The target is a DOMON domain-containing protein from a Gammaproteobacteria bacterium.

Target sequence: MQFELKPFSSNNLVLSLAGEFSLNEDMIEVSYEVEGHLDEICWPEKCNSLERATGLWESTCLEFFLGPAGQKDYLEFNISPEGKWNCFSFLDERTGMSESDGLVLRELRSNKGARTASLEARIAAVGLRAQSLQVGISAVIRYKTGVLHYALSHGTKADFHDRRHHPLVHRGDL

Starting minibinder: GRREELAEIAREVRERNLEMARLSPEELRHVAEEIRELRALVEAYGGGGEAAELLRQLEILEFYLRRLREYPI

Predicted structure:
């Protein structure tokens, strides 16, 4: 599935943010490509290790959400360009957050050039069997004086957990 | 005993986790204080096994609380 993320509020720092999300067997592959004024955004260098961390959304953070169609529960996955990550489960919108082993980061590549930055990740999706999924894709882009919020679509508020903006996707189309 | 007390703390942690998203800002401040007290009790039992796991769960709750208050995105 190819995607393009939209900013909640217009800006002149990020010109485009797009990528691809796929699920083959038990492996998710996701890529994000940011085009813009990369000297003005936070895109930390990748470390050698891939460690879980909390609070990643406080800086540049690539995110996606997965939940079985017709159910309230879902997973949130967070990736920083430096290689820190986490997965949280929710029982309903924003409710009952806990750490989850349902998605595990296996590989990360991150590159930064003058006008583009990219992140590619492979994530093990343990026990994910649903044929139709609600898929949310979003990003936080940190800059010196604030953050930018990107998602597939937005309501009247910036709210990445608003499941109305997590389209239904058949597993065969991912 | 120690095991029973840790199990009761674990039940309280789970209960708070399930309700926090519905709480007002004032109620969340009370929960924050309660979580700090529960953490102190668990730390008094010392490290290892069940206590270590419960401390991790309490850390996640403190983080979730902060997220609900500060990061509505």
């Amino acid at each position: 599935m190819q995607f393009e993320l939209k900013p909640f509020s217009s800006n002149n720092l990020v010109l485009s943010l797009a990528g691809e999300f796929s699920l083959n067997e038990d492996m998710i592959e996701v890529s994000y490509e940011v085009e813009g004024h990369l000297d003005e955004i936070c895109w930390p260098e990748k470390c050698n290790s891939l460690e879980r961390a909390t609070g990643l959304w406080e800086s540049t953070c690539l995110e996606f959400f997965l939940g079985p169609a017709g159910q309230k529960d879902y997973l949130e996955f967070n990736i920083s360009p430096e290689g820190k990550w986490n997965c949280f489960s929710f029982l309903d919108e924003r409710t009952g957050m806990s750490e989850s082993d349902g998605l595990v980061l296996r590989e990360l590549r991150s590159n930064k050039g003058a006008r583009t930055a990219s992140l590619e990740a492979r994530i093990a999706a343990v026990g994910l069997r649903a044929q139709s999924l609600q898929v949310g894709i979003s990003a936080v882009i940190r800059y010196k004086t604030g953050v930018l919020h990107y998602a597939l679509s937005h309501g009247t508020k910036a709210d990445f957990h608003d499941r109305r903006h997590h389209p239904l996707v058949h597993r065969g189309d991912l | 005993g120690r095991r029973e007390e840790l199990a009761e703390i674990a039940r309280e942690v789970r209960e708070r986790n399930l309700e926090m998203a519905r709480l007002s800002p004032e109620e969340l401040r009370h929960v924050a204080e309660e979580i700090r007290e529960l953490r102190a009790l668990v730390e008094a039992y010392g490290g290892g096994g069940e206590a270590a796991e419960l401390l991790r769960q309490l850390e996640i709750l403190e983080f979730y609380l902060r997220r609900l208050r500060e990061y509505p995105i």

Nothing here is measured in a lab: the structures are predicted, and each outcome comes from a computed interface score.

## Design 1

Binder Leu18 grazes target Leu91 and Thr95, while binder Ile60 rests against target Glu99. What does L18M+I60S do?

It ranks worse than the starting design, which remains the parent, the best so far. No reliable pose emerges, so contacts cannot show which mutation is responsible.

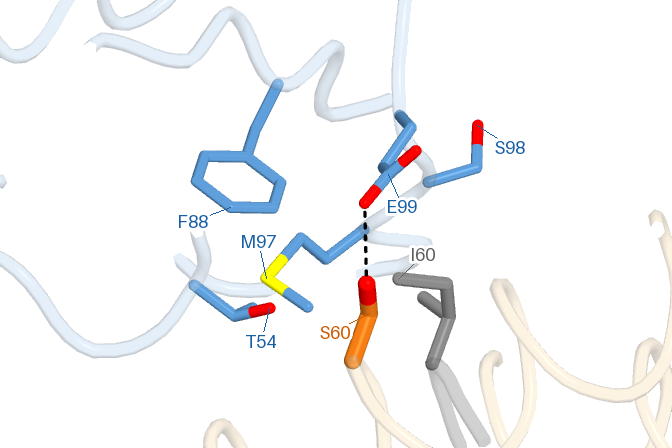
I60S, with the old side chain gray, the new one orange, and target residues including Phe88, Met97 and Glu99 blue. Here and below, any dashes link polar atoms that lie close in one sampled model; the text goes by what most predictions agree on, which may be fewer bonds.

## Design 2

Binder Tyr64 lies against target Met97 and hydrogen-bonds to the target backbone at Arg94 and Gly96; binder Arg66 forms a salt bridge with target Glu58. How does Y64W+R66D fare?

It roughly ties with the parent and is not kept. Trp64 contacts target Phe90, Arg94, Met97 and His161, while Asp66 has no lasting partner. Broader packing may offset the lost polar bonds.

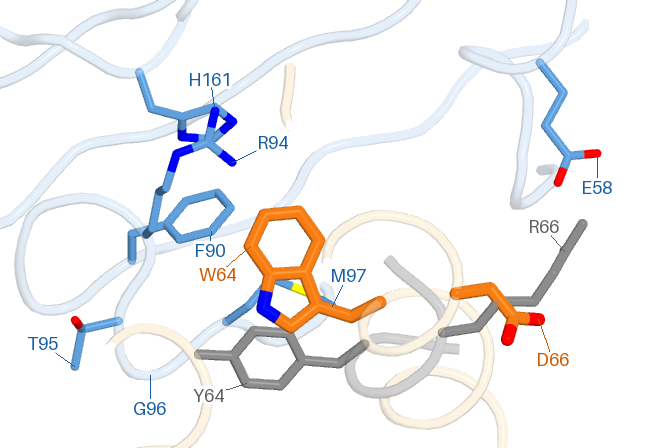
Y64W+R66D beside target Glu58, Phe90, Arg94, Met97 and His161.

## Design 3

Neither Ile35 nor Tyr45, in binder helix 2, steadily touches the target. What follows from I35F+Y45F?

This design ranks far better and becomes the parent. Neither phenylalanine makes steady contact, but binder Ile60 now reaches target Phe88 and Met97, and binder Tyr64 gains target Phe90 while losing its Gly96 bond. One or both mutations may act indirectly, by changing how helix 3 sits.

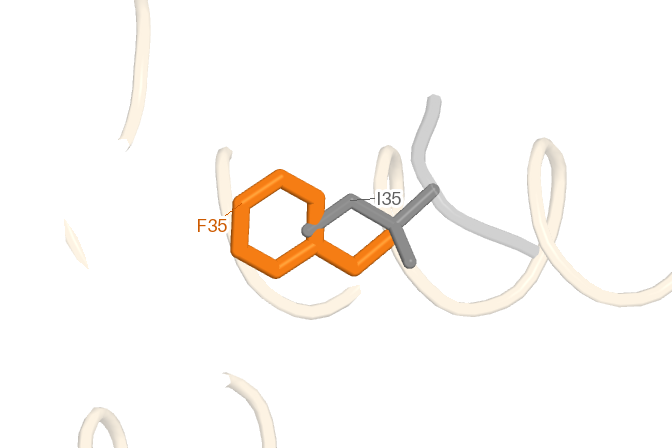
I35F, with no target residue near enough to draw.

## Design 4

Ile60, in binder helix 3, nestles against target Phe88, Met97 and Glu99; Tyr71, in the binder's tail, touches target Glu58. Where does I60A+Y71A rank?

It is far inferior by the score. Ala60 only brushes the target and Ala71 has no steady contact. Despite new contacts elsewhere, alanine probably leaves too little packing surface at one or both sites.

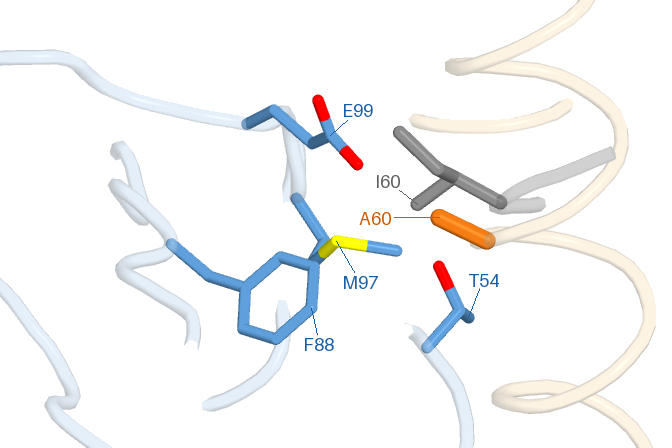
I60A facing target Thr54, Phe88, Met97 and Glu99.

## Design 5

Binder Tyr64 contacts target Phe90 and Met97 and bonds to the backbone of target Arg94, a residue that binder Leu68 skims. What is the effect of Y64I+L68Y?

The pair ranks far worse. Ile64 meets target Trp57 and Met97, and Tyr68 leans on Arg94. Isoleucine's side chain cannot hydrogen-bond, and binder Arg67 also loses its bonds to target Glu76 and His161, so missing polar links may explain the drop.

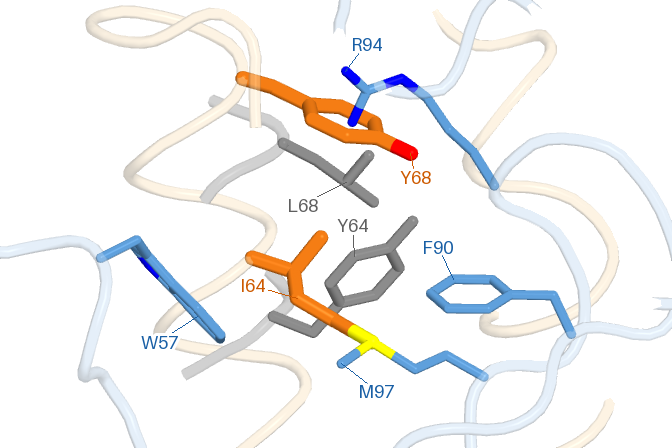
Y64I+L68Y among target Trp57, Phe90, Arg94 and Met97.

## Design 6

Binder Phe63 covers target Thr54 and Gly55, and binder Leu68 just reaches target Arg94. How does F63W+L68Y compare with the parent?

By the score, it is far inferior. Trp63 adds target Trp57 and Tyr68 bonds to the Arg94 backbone, but binder Arg67 and Tyr71 lose target His161 and Glu58, respectively. The added bulk may displace neighbors, though neither mutation is tested alone.

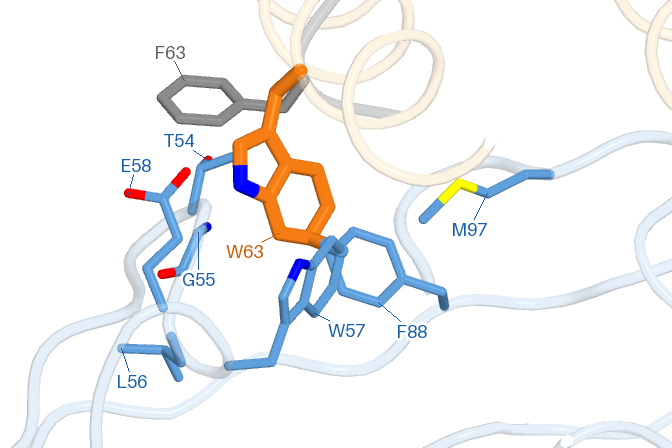
F63W near target Thr54, Gly55 and Trp57.

## Design 7

Binder Arg56 and Arg67 form salt bridges with target Glu99 and Glu76, respectively. Arg67 also contacts target Trp57 and His161, close to the like charge of target Arg94. What comes of R56N+R67Y?

The ranking is essentially unchanged, and the parent stays. Asn56 hydrogen-bonds to Glu99, while Tyr67 lies against Trp57 and bonds to target Glu58. These bonds, with less charge repulsion, may compensate for the salt bridges.

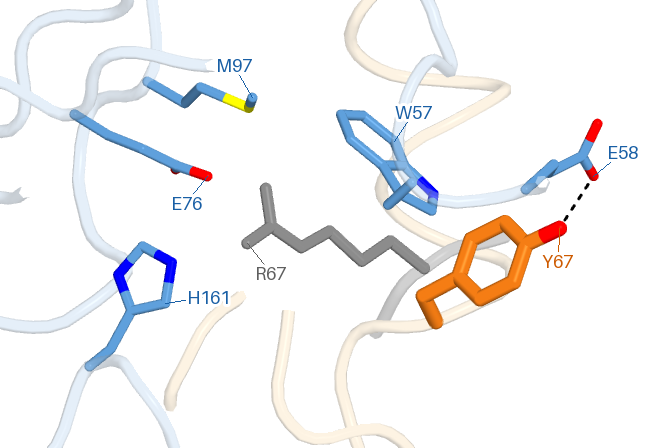
R67Y with target Trp57, Glu58, Glu76 and His161.

## Design 8

Arg56, in binder helix 3, pairs with the negative charge of target Glu99. What happens with R56S alone?

It ranks far worse, and its placement on the target is uncertain. Serine may be too short to reach Glu99 as arginine and asparagine do.

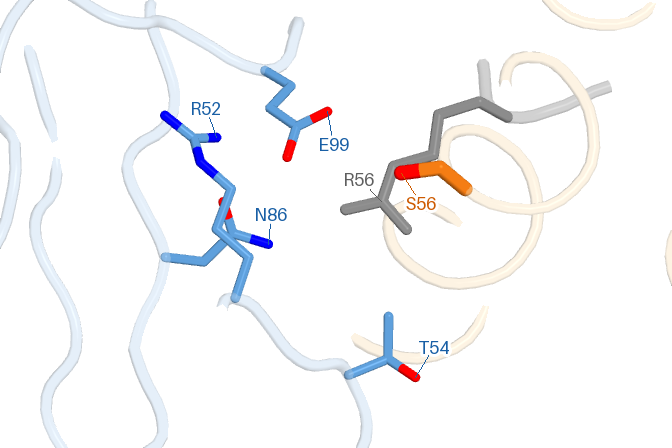
R56S near target Arg52, Thr54, Asn86 and Glu99.

## Design 9

Asn17, in binder helix 1, touches target Gly96 and hydrogen-bonds to the backbone of target Met97. Binder Arg67 engages target Trp57, Glu76 and His161. How does N17G+R67N do?

The result is far inferior by the score, with no dependable pose. Lost polar bonds could be responsible, as could glycine's tendency to loosen a helix.

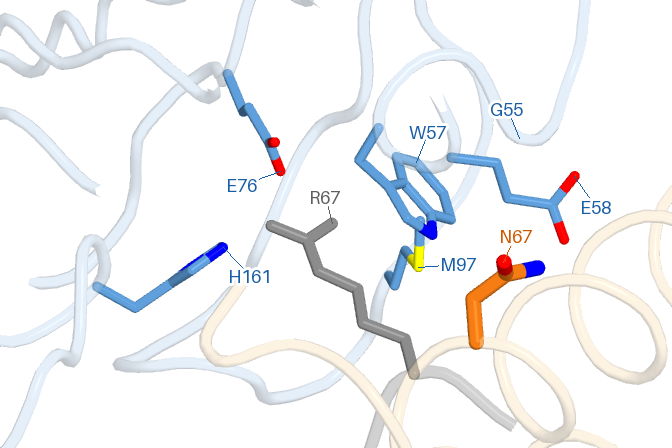
R67N beside target Trp57, Glu76 and His161.

## Design 10

Binder Tyr64 sits against target Phe90 and Met97 and bonds to the backbone of target Arg94. What does Y64I do on its own?

It ranks far worse, without a trustworthy pose, so Y64I is damaging even without L68Y. The missing hydrogen bond or isoleucine's branching near the backbone may be the cause.

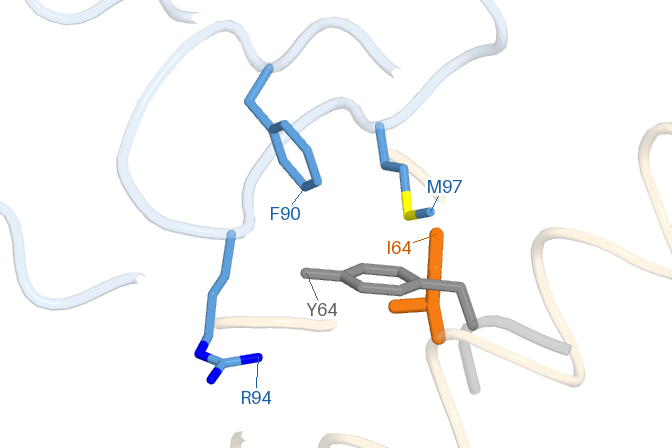
Y64I facing target Phe90, Arg94 and Met97.

## Design 11

Arg66, in binder helix 3, makes a salt bridge to target Glu58. Where does R66Y land?

This one ranks worse. Tyr66 hardly reaches Glu58, and binder Arg67 loses its packing against target His161. The broken salt bridge may matter; if so, Y64W may mask a similar cost in design 2.

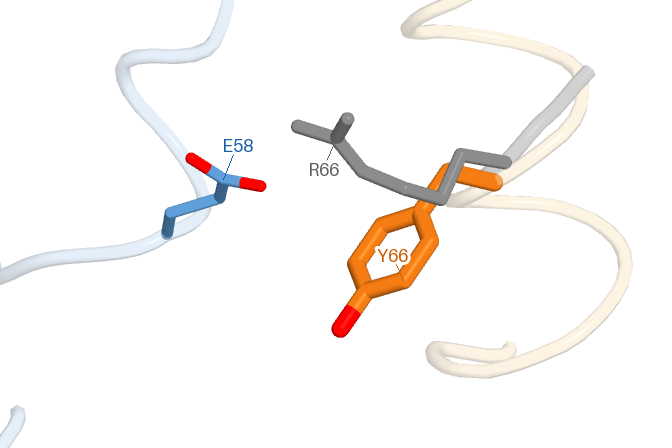
R66Y next to target Glu58.

## Design 12

Glu5, in binder helix 1, has no steady target contact; binder Ile60 meets target Phe88, Met97 and Glu99. What does E5R+I60V bring?

Superior by the score, it becomes the parent. Val60 keeps the same partners and Arg5 gains none, so contacts do not explain the improvement, and neither mutation can take sole credit.

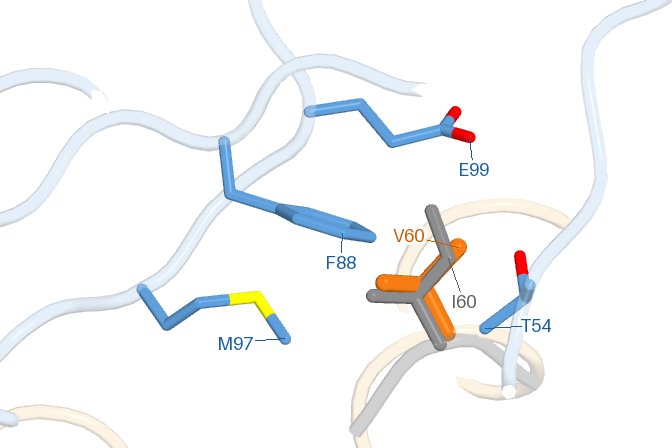
I60V against target Thr54, Phe88, Met97 and Glu99.

## Design 13

Binder Asn17 bonds to the backbone of target Met97. The binder's last residue, Ile73, contacts target His149, Ala158 and Phe160, and its backbone bonds to target Arg94. How does N17I+I73V rank?

It ranks far worse, and no convincing pose is found. Ile17 cannot replace the amide's hydrogen bond, and the shorter Val73 may fill its site poorly; either could account for the result.

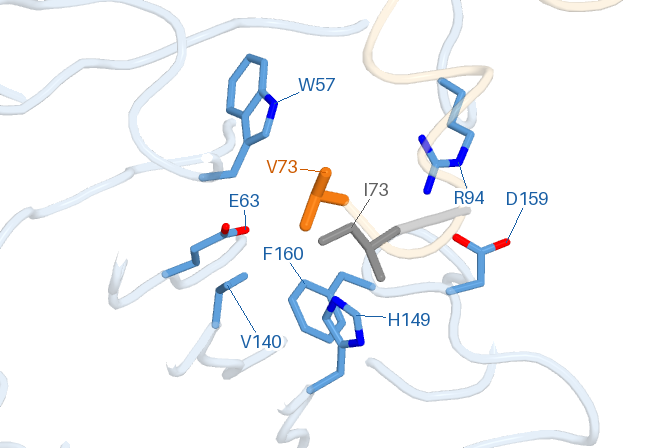
I73V among target Arg94, Val140, His149 and Phe160.

## Design 14

Binder Tyr64 still touches target Phe90 and Met97 and bonds to the backbone of target Arg94. What about Y64Q?

It ranks better and takes over as the parent. Gln64 keeps the backbone bond and Met97 contact. Binder Leu61 now also meets Met97, while binder Arg67 loses its bond to target His161. A ring appears unnecessary: slim, flexible glutamine offers reach and a hydrogen-bond donor, both of which tyrosine and tryptophan have and isoleucine lacks.

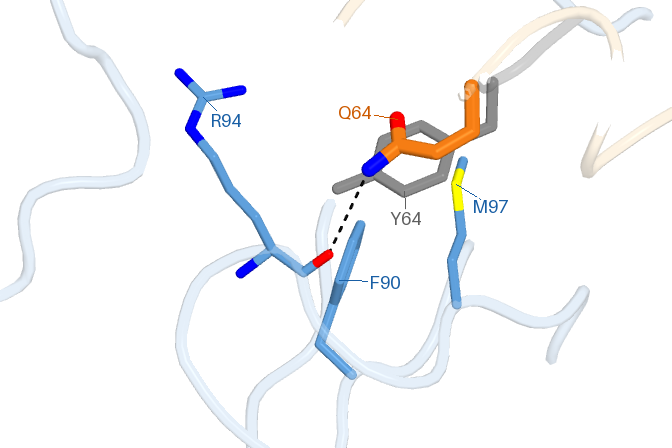
Y64Q beside target Phe90, Arg94 and Met97.

## Design 15

Binder Leu61 rests on target Met97, and binder Arg67 lies against target Trp57 while pairing with target Glu76. What results from L61R+R67K?

The score marks it as far inferior. Arg61 bonds to the Met97 backbone, and Lys67 keeps Glu76 and gains target Arg94, Met97 and His161, but leaves Trp57. Binder Val60 loses target Phe88, and binder Ile73 loses target Arg94 and His149. These losses seem to outweigh the new bonds.

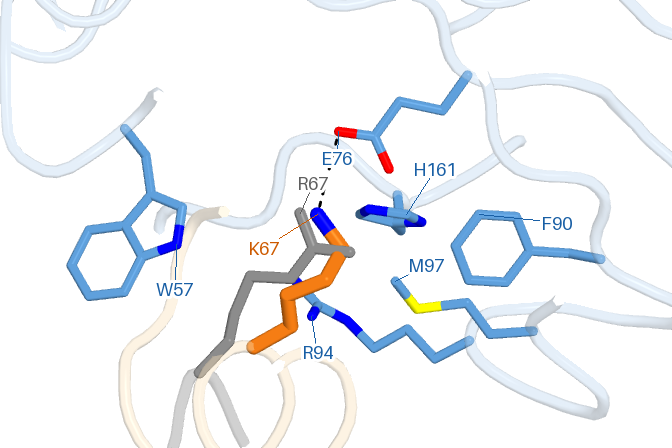
R67K with target Trp57, Glu76, Arg94, Met97 and His161.

## What the predictions favor

The best overall is design 14, which carries E5R+I35F+Y45F+I60V+Y64Q and ranks far better than the start, with a confidently predicted interface.

Final sequence: GRRERLAEIAREVRERNLEMARLSPEELRHVAEEFRELRALVEAFGGGGEAAELLRQLEVLEFQLRRLREYPI

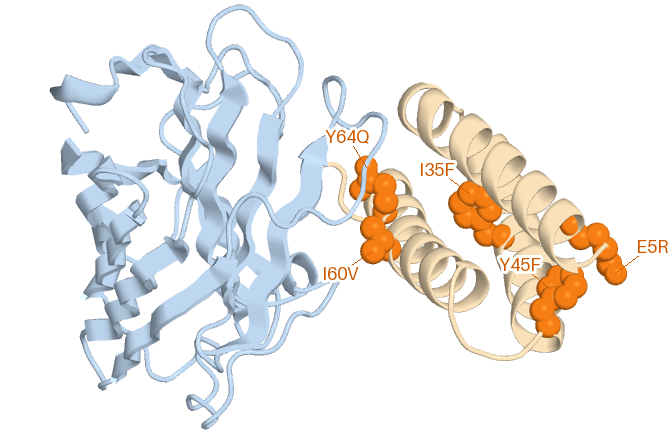
The final complex, with the target pale blue, the binder pale orange and the mutated side chains as orange spheres.

Binder helix 3 carries most of the interface. Single mutations favor glutamine at 64, bonding to the backbone of target Arg94, and arginines at 56 and 66, facing target Glu99 and Glu58. They argue against Ile64, Ser56 and Tyr66.

Paired mutations give less certain guidance. They favor aliphatic side chains at binder 60 and 61 over the target's Phe88 and Met97 patch, phenylalanine at 63, and arginine at 67 spanning target Trp57 and Glu76, though tyrosine is tolerated there alongside R56N. Elsewhere in the binder, the predictions favor keeping the Asn17 amide, the hydrophobic Ile73 and, outside the interface, Phe35 with Phe45. Designs with alanine or serine at 60, tyrosine at 68, or new polar bonds at the expense of established packing tend to rank worse.